# Fitting a minibinder to a basic surface of a bacterial CRM domain

A surface rich in lysine and arginine poses an awkward problem, because its charges sit at the ends of long, flexible side chains that are already well solvated by water. The site on this bacterial CRM domain-containing protein combined such residues with two histidines and a small hydrophobic patch. Every effect on binding described here, like every structure, was predicted by computation rather than measured.

Target sequence: MTSSNADKKHLRRLGHNLKPVVTVAGNGLTENVTNEIERALTDHELIKIKLVAEDRDAKKALTNTICTGHNATLVQSIGHMLLIYRKAKTPDPRLSNLLR

Starting binder, 94 residues: SGNSFRRIARRALRALARYAPLSEEAERRFNILMRRLRRRLRREGREELTDEELQEIADLMIDIMPDEVMEEILEEVFGEDGEDDEEFDESLFE

Folding the sequences together gives this model.
Amino acid sequence: MTSSNADKKHLRRLGHNLKPVVTVAGNGLTENVTNEIERALTDHELIKIKLVAEDRDAKKALTNTICTGHNATLVQSIGHMLLIYRKAKTPDPRLSNLLR
Amino acid sequence: SGNSFRRIARRALRALARYAPLSEEAERRFNILMRRLRRRLRREGREELTDEELQEIADLMIDIMPDEVMEEILEEVFGEDGEDDEEFDESLFE
Repeated sequence: MTSSNADKKHLRRLGHNLKPVVTVAGNGLTENVTNEIERALTDHELIKIKLVAEDRDAKKALTNTICTGHNATLVQSIGHMLLIYRKAKTPDPRLSNLLR
Repeated sequence: SGNSFRRIARRALRALARYAPLSEEAERRFNILMRRLRRRLRREGREELTDEELQEIADLMIDIMPDEVMEEILEEVFGEDGEDDEEFDESLFE
């Protein structure tokens, strides 16, 4: 679903007004932040995360850790904001940013 | 530094020239936004665009650019990689 330019464009449009659900600080991914990201992906499928990193390399490393650790697709990275996507096994039409 | 108006504007102009020549209307919309942002930055004494301002630029580019080159353009303009070594004439957006 998210492997083509057309699919990612649709997700970018859906995501442009989303507010970040979590902020990841320079100390990285705490257990609480990791659990919040997992819950948000399960509920909303498409989420925005604010990253506060010391430099570009730290931002890239955090981005890769989040996406691989949560099995999520990176849709967009602009400024301090990451837009990531993971299809839920049982999406809730009232919560999913793709369905509601 | 990384999100300065100068860096983003130069990259946007380069990407637009390379991947997707704009219609007169799309070019007008782009210039209006960039001039507005430049005036705001000068008025507020800032060089760096906020995340919201970067998203404004991205949203406009998504609206005016062909779907086929969108990922390339967004990576060119907003990506972390690449050189920022060319001169930029800021009067373009006065």

Each step mutated the baseline, meaning the best binder so far.

## Acidic side chains across the binding face

Step 1 combined p.Asp51Thr, p.Glu80Ile and p.Asp81Tyr, and the model judged the result much less likely to bind. In the starting binder, Asp51 hydrogen-bonded to target His80, while Glu80 and Asp81 formed salt bridges with target Lys59 and Lys60, respectively. The variant had no reliable pose. Removing three carboxylates from a basic interface was a plausible cause, though their shares could not be separated.

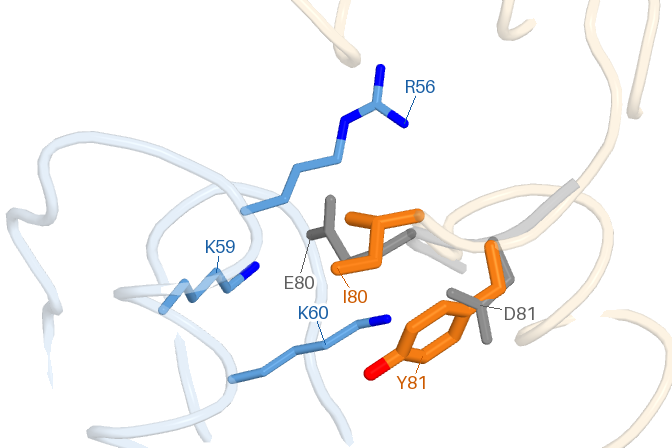
Mutations p.Asp81Tyr and p.Glu80Ile, laid onto the earlier pose near target Arg56, Lys59 and Lys60, with old side chains gray, new ones orange and target residues blue. These views use one predicted model apiece and draw its polar contacts as dashes; only those that persist from model to model count as bonds in the text.

Step 2, p.Met65Phe with p.Glu71Lys, also made predicted binding far less likely. Binder Met65 had no steady contact, but Glu71 had paired with target Lys8. The model could not place the variant with confidence, possibly because the charge reversal set lysine against lysine. The starting design remained the baseline.

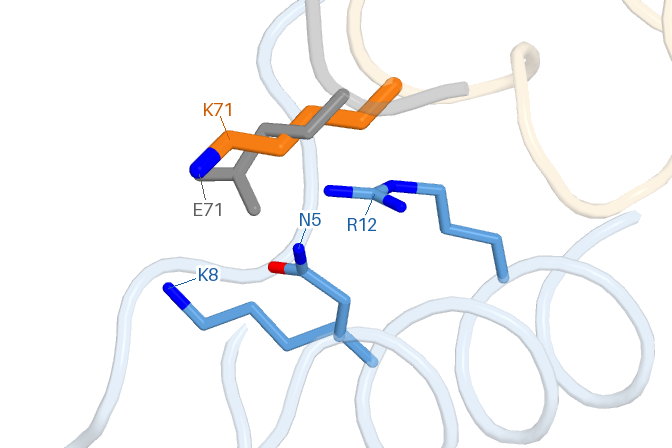
Mutation p.Glu71Lys beside target Asn5, Lys8 and Arg12.

## The third and fourth helices

With p.Asp59Met in step 3, the binder was more likely to bind, by the model. Aspartate had rested against target His16, whereas methionine lay against both His16 and Arg13. Its long, flexible side chain probably suited the histidine ring and the hydrocarbon stem of the arginine. The mutation was carried forward.

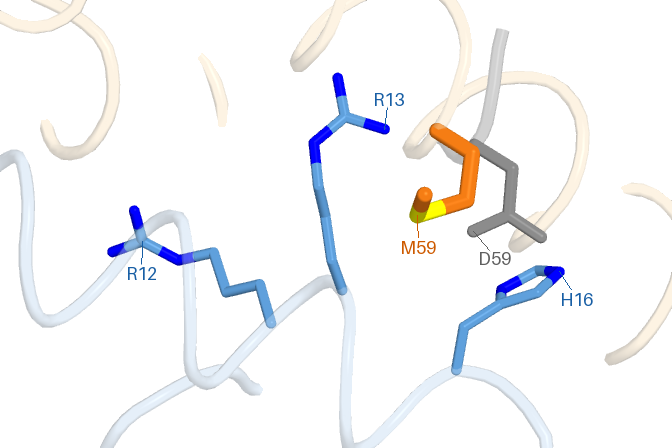
Mutation p.Asp59Met with target Arg12, Arg13 and His16.

Step 4 brought p.Gly2Pro, p.Ile62Leu and p.Met70Leu, and the modelled likelihood of binding rose again. Binder Ile62 had packed against target Lys9 and Arg12; leucine kept the Arg12 contact and made a backbone hydrogen bond to Lys9. At binder position 70, methionine had only grazed target Arg12, while leucine settled against Lys9. Position 2 made no lasting contact in either form. A better fit around target Lys9 may have helped, but no mutation could be credited alone. All three entered the baseline.

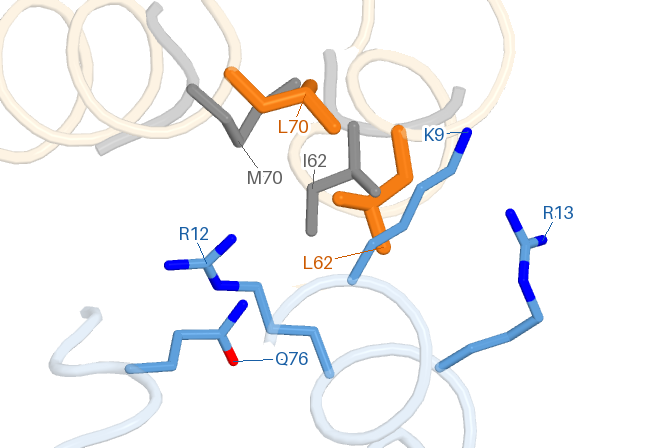
Mutations p.Ile62Leu and p.Met70Leu among target Lys9, Arg12, Arg13 and Gln76.

## The rim and the supporting helices

Step 5, p.Asn3Met, gave a design that the model found more likely to bind. In the binder's N-terminal loop, asparagine had merely brushed target Gly79. Methionine packed against target His80, suggesting that a longer, less polar side chain could make use of the ring's surface. It was kept.

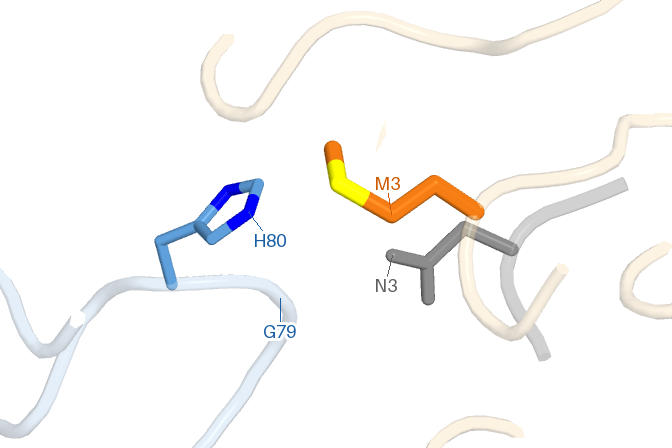
Mutation p.Asn3Met next to target Gly79 and His80.

In step 6, p.Glu24Arg and p.Ile73Val together made binding more likely in the prediction. Neither position, in the second and fourth helices respectively, touched the target steadily before or after, and binder Glu80 stopped packing against target Lys59. The contacts did not explain the gain. Both mutations joined the baseline.

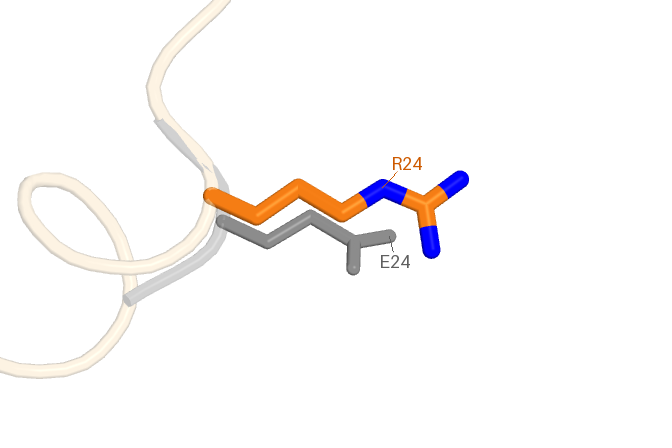
Mutation p.Glu24Arg, with no target residue near enough to be drawn.

## The third helix and the target's histidines

Step 7 made p.Asp51Thr alone, and by the model the binder became much less likely to bind. Aspartate had hydrogen-bonded to both the backbone and the side chain of target His80, and packed against His80 and Met81. Threonine retained the backbone bond and the Met81 contact but lost both interactions with the ring. Binder Gln55 also came away from target His16. A carboxylate could apparently serve both parts of the histidine where a single hydroxyl could not, and Asp51 stayed.

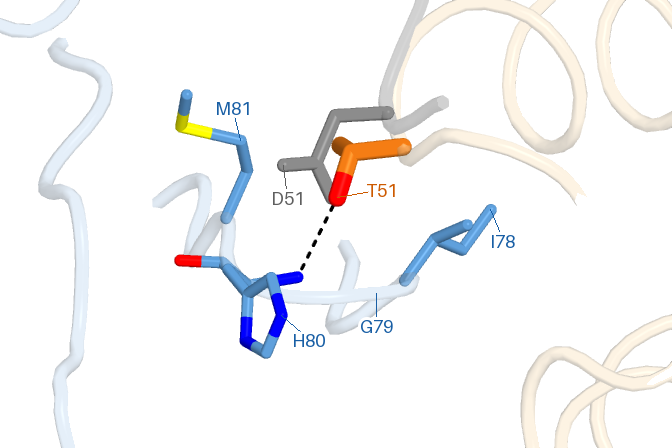
Mutation p.Asp51Thr against target Ile78, Gly79, His80 and Met81.

The pair p.Leu13Ala and p.Met59Ser, in step 8, lowered the predicted likelihood of binding. Binder position 13 had no steady target contact either way. Ser59 hydrogen-bonded to target His16 but gave up methionine's packing against Arg13 and His16. That looked like a poor exchange, although an effect of the alanine on the binder's fold could not be excluded. Neither was kept.

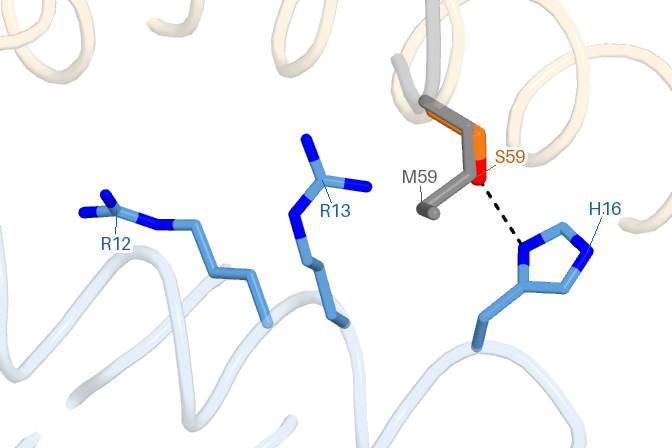
Mutation p.Met59Ser near target Arg12, Arg13 and His16.

Step 9 introduced p.Leu62Trp, p.Asp63Gln and p.Gly82Trp, leaving a design far less likely to bind according to the model. Trp62 packed against target Arg12 and Arg13, as leucine by then did, but lacked the backbone hydrogen bond to Lys9. Binder position 63 lost its faint touch on target Arg13. Trp82 leaned on target Arg56, which glycine had scarcely reached, and binder Asp81 traded its salt bridge with that arginine for a backbone hydrogen bond. Binder Gln55 and Met59 also lost their packing against target His16 and Arg13, respectively. The bulky rings may have displaced their neighbours, and the set was dropped.

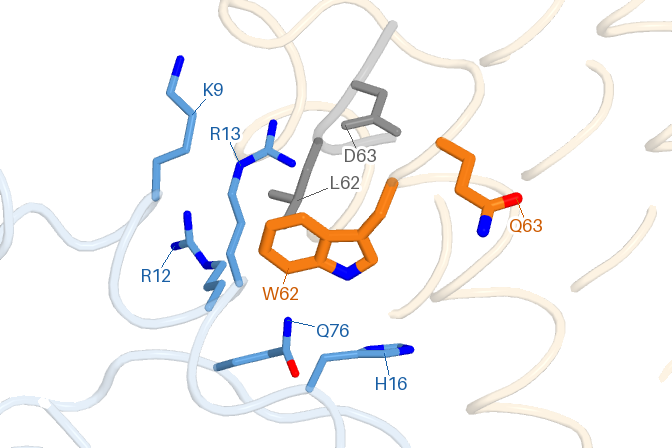
Mutations p.Leu62Trp and p.Asp63Gln with target Lys9, Arg12, Arg13 and His16.

Step 10 isolated p.Met59Ser, and the model again rated binding less likely. This time serine simply lay against target His16. Serine and the original aspartate both lacked methionine's packing against target Arg13, and both fared worse than it, which suggested that nonpolar reach mattered here. The baseline kept Met59.

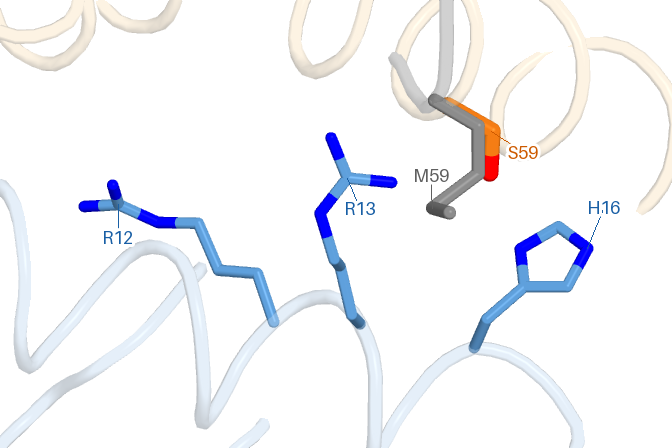
Mutation p.Met59Ser facing target Arg12, Arg13 and His16.

## Between the target's helix and strands

After p.Gln55Tyr and p.Asp67His in step 11, predicted binding was much less likely. Binder Gln55 had touched target His16; tyrosine added packing against Lys48, Ile78 and Met81 and a hydrogen bond to Gln76. Meanwhile, binder His67 lay against target Ala6 and Lys9 without aspartate's salt bridge to Lys9. The lost charge pair may have outweighed the new contacts, or the tyrosine may have crowded the site. Both were discarded.

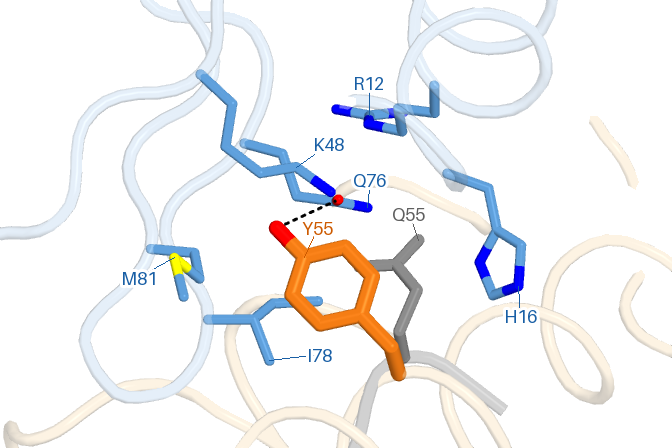
Mutation p.Gln55Tyr among target His16, Lys48, Gln76, Ile78 and Met81.

Step 12 paired p.Leu62Tyr with p.Asp67Asn, and the computed likelihood of binding fell sharply. Tyr62 kept the backbone bond to target Lys9 and the packing against Arg12, exchanged Arg13 packing for Lys9, and hydrogen-bonded to Gln76. Binder Asn67 made a backbone hydrogen bond to target Asn5, but held Lys9 by a hydrogen bond in place of the salt bridge. As in step 11, the missing charge was a reasonable suspect, confounded by a new aromatic ring. The baseline stood.

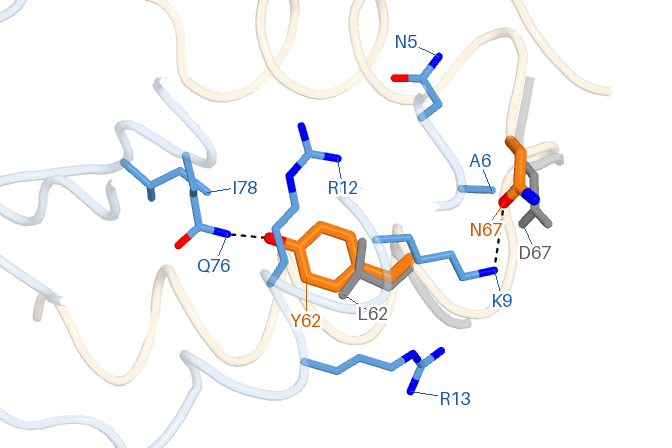
Mutations p.Leu62Tyr and p.Asp67Asn with target Asn5, Lys9, Arg12, Arg13 and Gln76.

## Around the target's His80 loop

Step 13, p.Asp51His, made the binder far less likely to bind in the model. Histidine kept the packing against target Met81 but lost every interaction with His80. A new contact between binder Met3 and target Gly79 did not compensate. Together with the threonine result, this implied that polarity alone was insufficient and that aspartate's charge or geometry mattered, so it was retained.

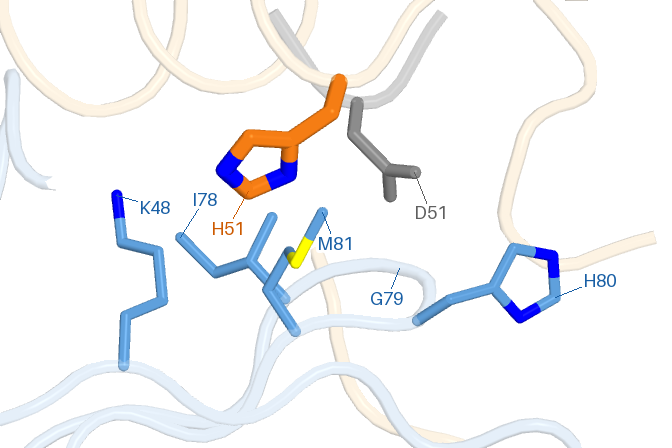
Mutation p.Asp51His beside target Gly79, His80 and Met81.

In step 14, p.Asp51Phe, p.Glu56Leu and p.Leu62Phe greatly reduced the modelled chance of binding. No dependable pose emerged, and none of the three was kept. Phenylalanine could not supply aspartate's side-chain hydrogen bonds to target His80, which offered one explanation. Binder Glu56 had hardly touched target His16, while a ring at position 62 might have disturbed the packing against target Arg12 and Arg13.

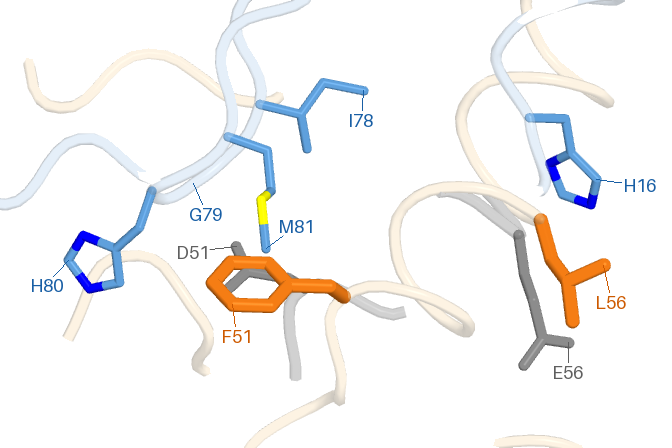
Mutations p.Asp51Phe and p.Glu56Leu near target His16, His80 and Met81.

The design from step 15, carrying p.Asp51Lys and p.Leu70Pro, was also much less likely to bind, by the model. Its placement was too uncertain to read contacts from. Lysine reversed the charge facing target His80, and proline, which tends to break helices, replaced the leucine that had rested on target Lys9. Either could have been damaging, and both were dropped.

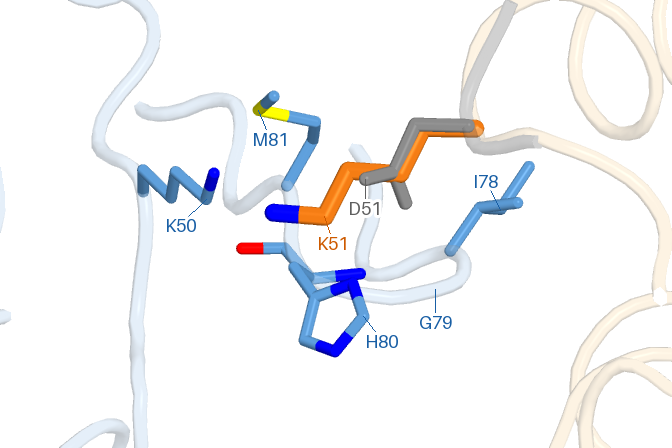
Mutation p.Asp51Lys, laid onto the earlier pose near target Lys50, His80 and Met81.

## The acidic loop and the fourth helix

Step 16, p.Glu80Trp, left the binder less likely to bind in the prediction. Glutamate had made a salt bridge with target Lys59, along with packing and a backbone hydrogen bond to Arg56. Tryptophan spread over target Asp55, Arg56 and Lys59 but made neither polar interaction. Broader packing seemed a poor substitute on this charged patch, and Glu80 stayed.

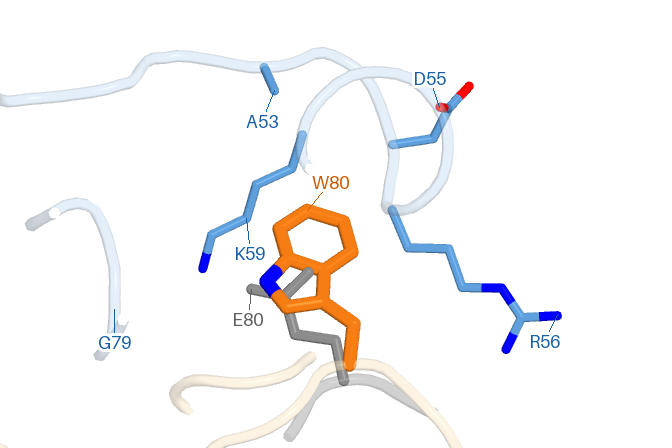
Mutation p.Glu80Trp with target Asp55, Arg56 and Lys59.

Step 17 combined p.Ala58Trp, p.Leu70Tyr and p.Glu71Arg, and the model found binding far less likely. Binder Ala58 had sat just within reach of target Gln76 and Ile78, Leu70 against target Lys9, and Glu71 in a salt bridge with target Lys8. The variant yielded no trustworthy pose and was not kept. Crowding by the rings was one possible cause, and charge reversal at position 71, shared with step 2, was another.

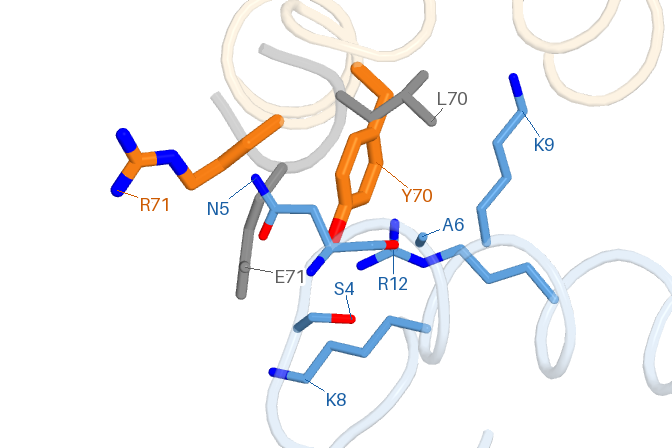
Mutations p.Leu70Tyr and p.Glu71Arg near target Asn5, Lys8, Lys9 and Arg12.

## The whole interface

The best design was the baseline reached in step 6, which the model rated far more likely to bind than the start, with a confidently predicted interface. It carried p.Gly2Pro, p.Asn3Met, p.Glu24Arg, p.Asp59Met, p.Ile62Leu, p.Met70Leu and p.Ile73Val.

Final binder: SPMSFRRIARRALRALARYAPLSREAERRFNILMRRLRRRLRREGREELTDEELQEIAMLMLDIMPDEVLEEVLEEVFGEDGEDDEEFDESLFE

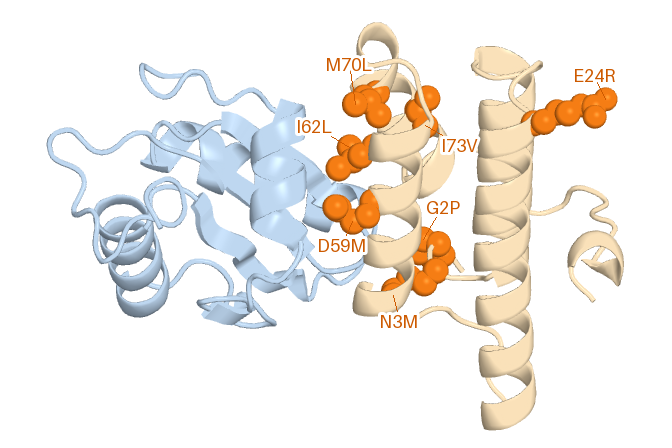
The final complex, with the target pale blue, the binder pale orange and side chains that differ from the start as orange spheres.

The predictions favored well-placed carboxylates with flexible nonpolar side chains between them. Single mutations gave the clearest support to four binder residues: Asp51 for hydrogen bonds to target His80, Met3 for packing against the same histidine, Met59 for spanning target Arg13 and His16, and Glu80 for pairing with target Lys59. Evidence from combined mutations was less direct, but favored acids at binder positions 67 and 71, opposite target Lys9 and Lys8, an acid at 81, opposite target Arg56 and Lys60, and leucines at 62 and 70. Binder Leu54 and Phe78 covered target Ile78, and binder Leu74 met target Arg12, though these three were never varied.

The predictions argued against replacing Asp51, shortening Met59, or removing or reversing the charges that formed salt bridges. Every variant that added an aromatic ring also fared worse, usually alongside other mutations. On this target, extra contacts did not make predicted binding more likely when they came at the cost of a salt bridge or the hydrogen bonds to His80.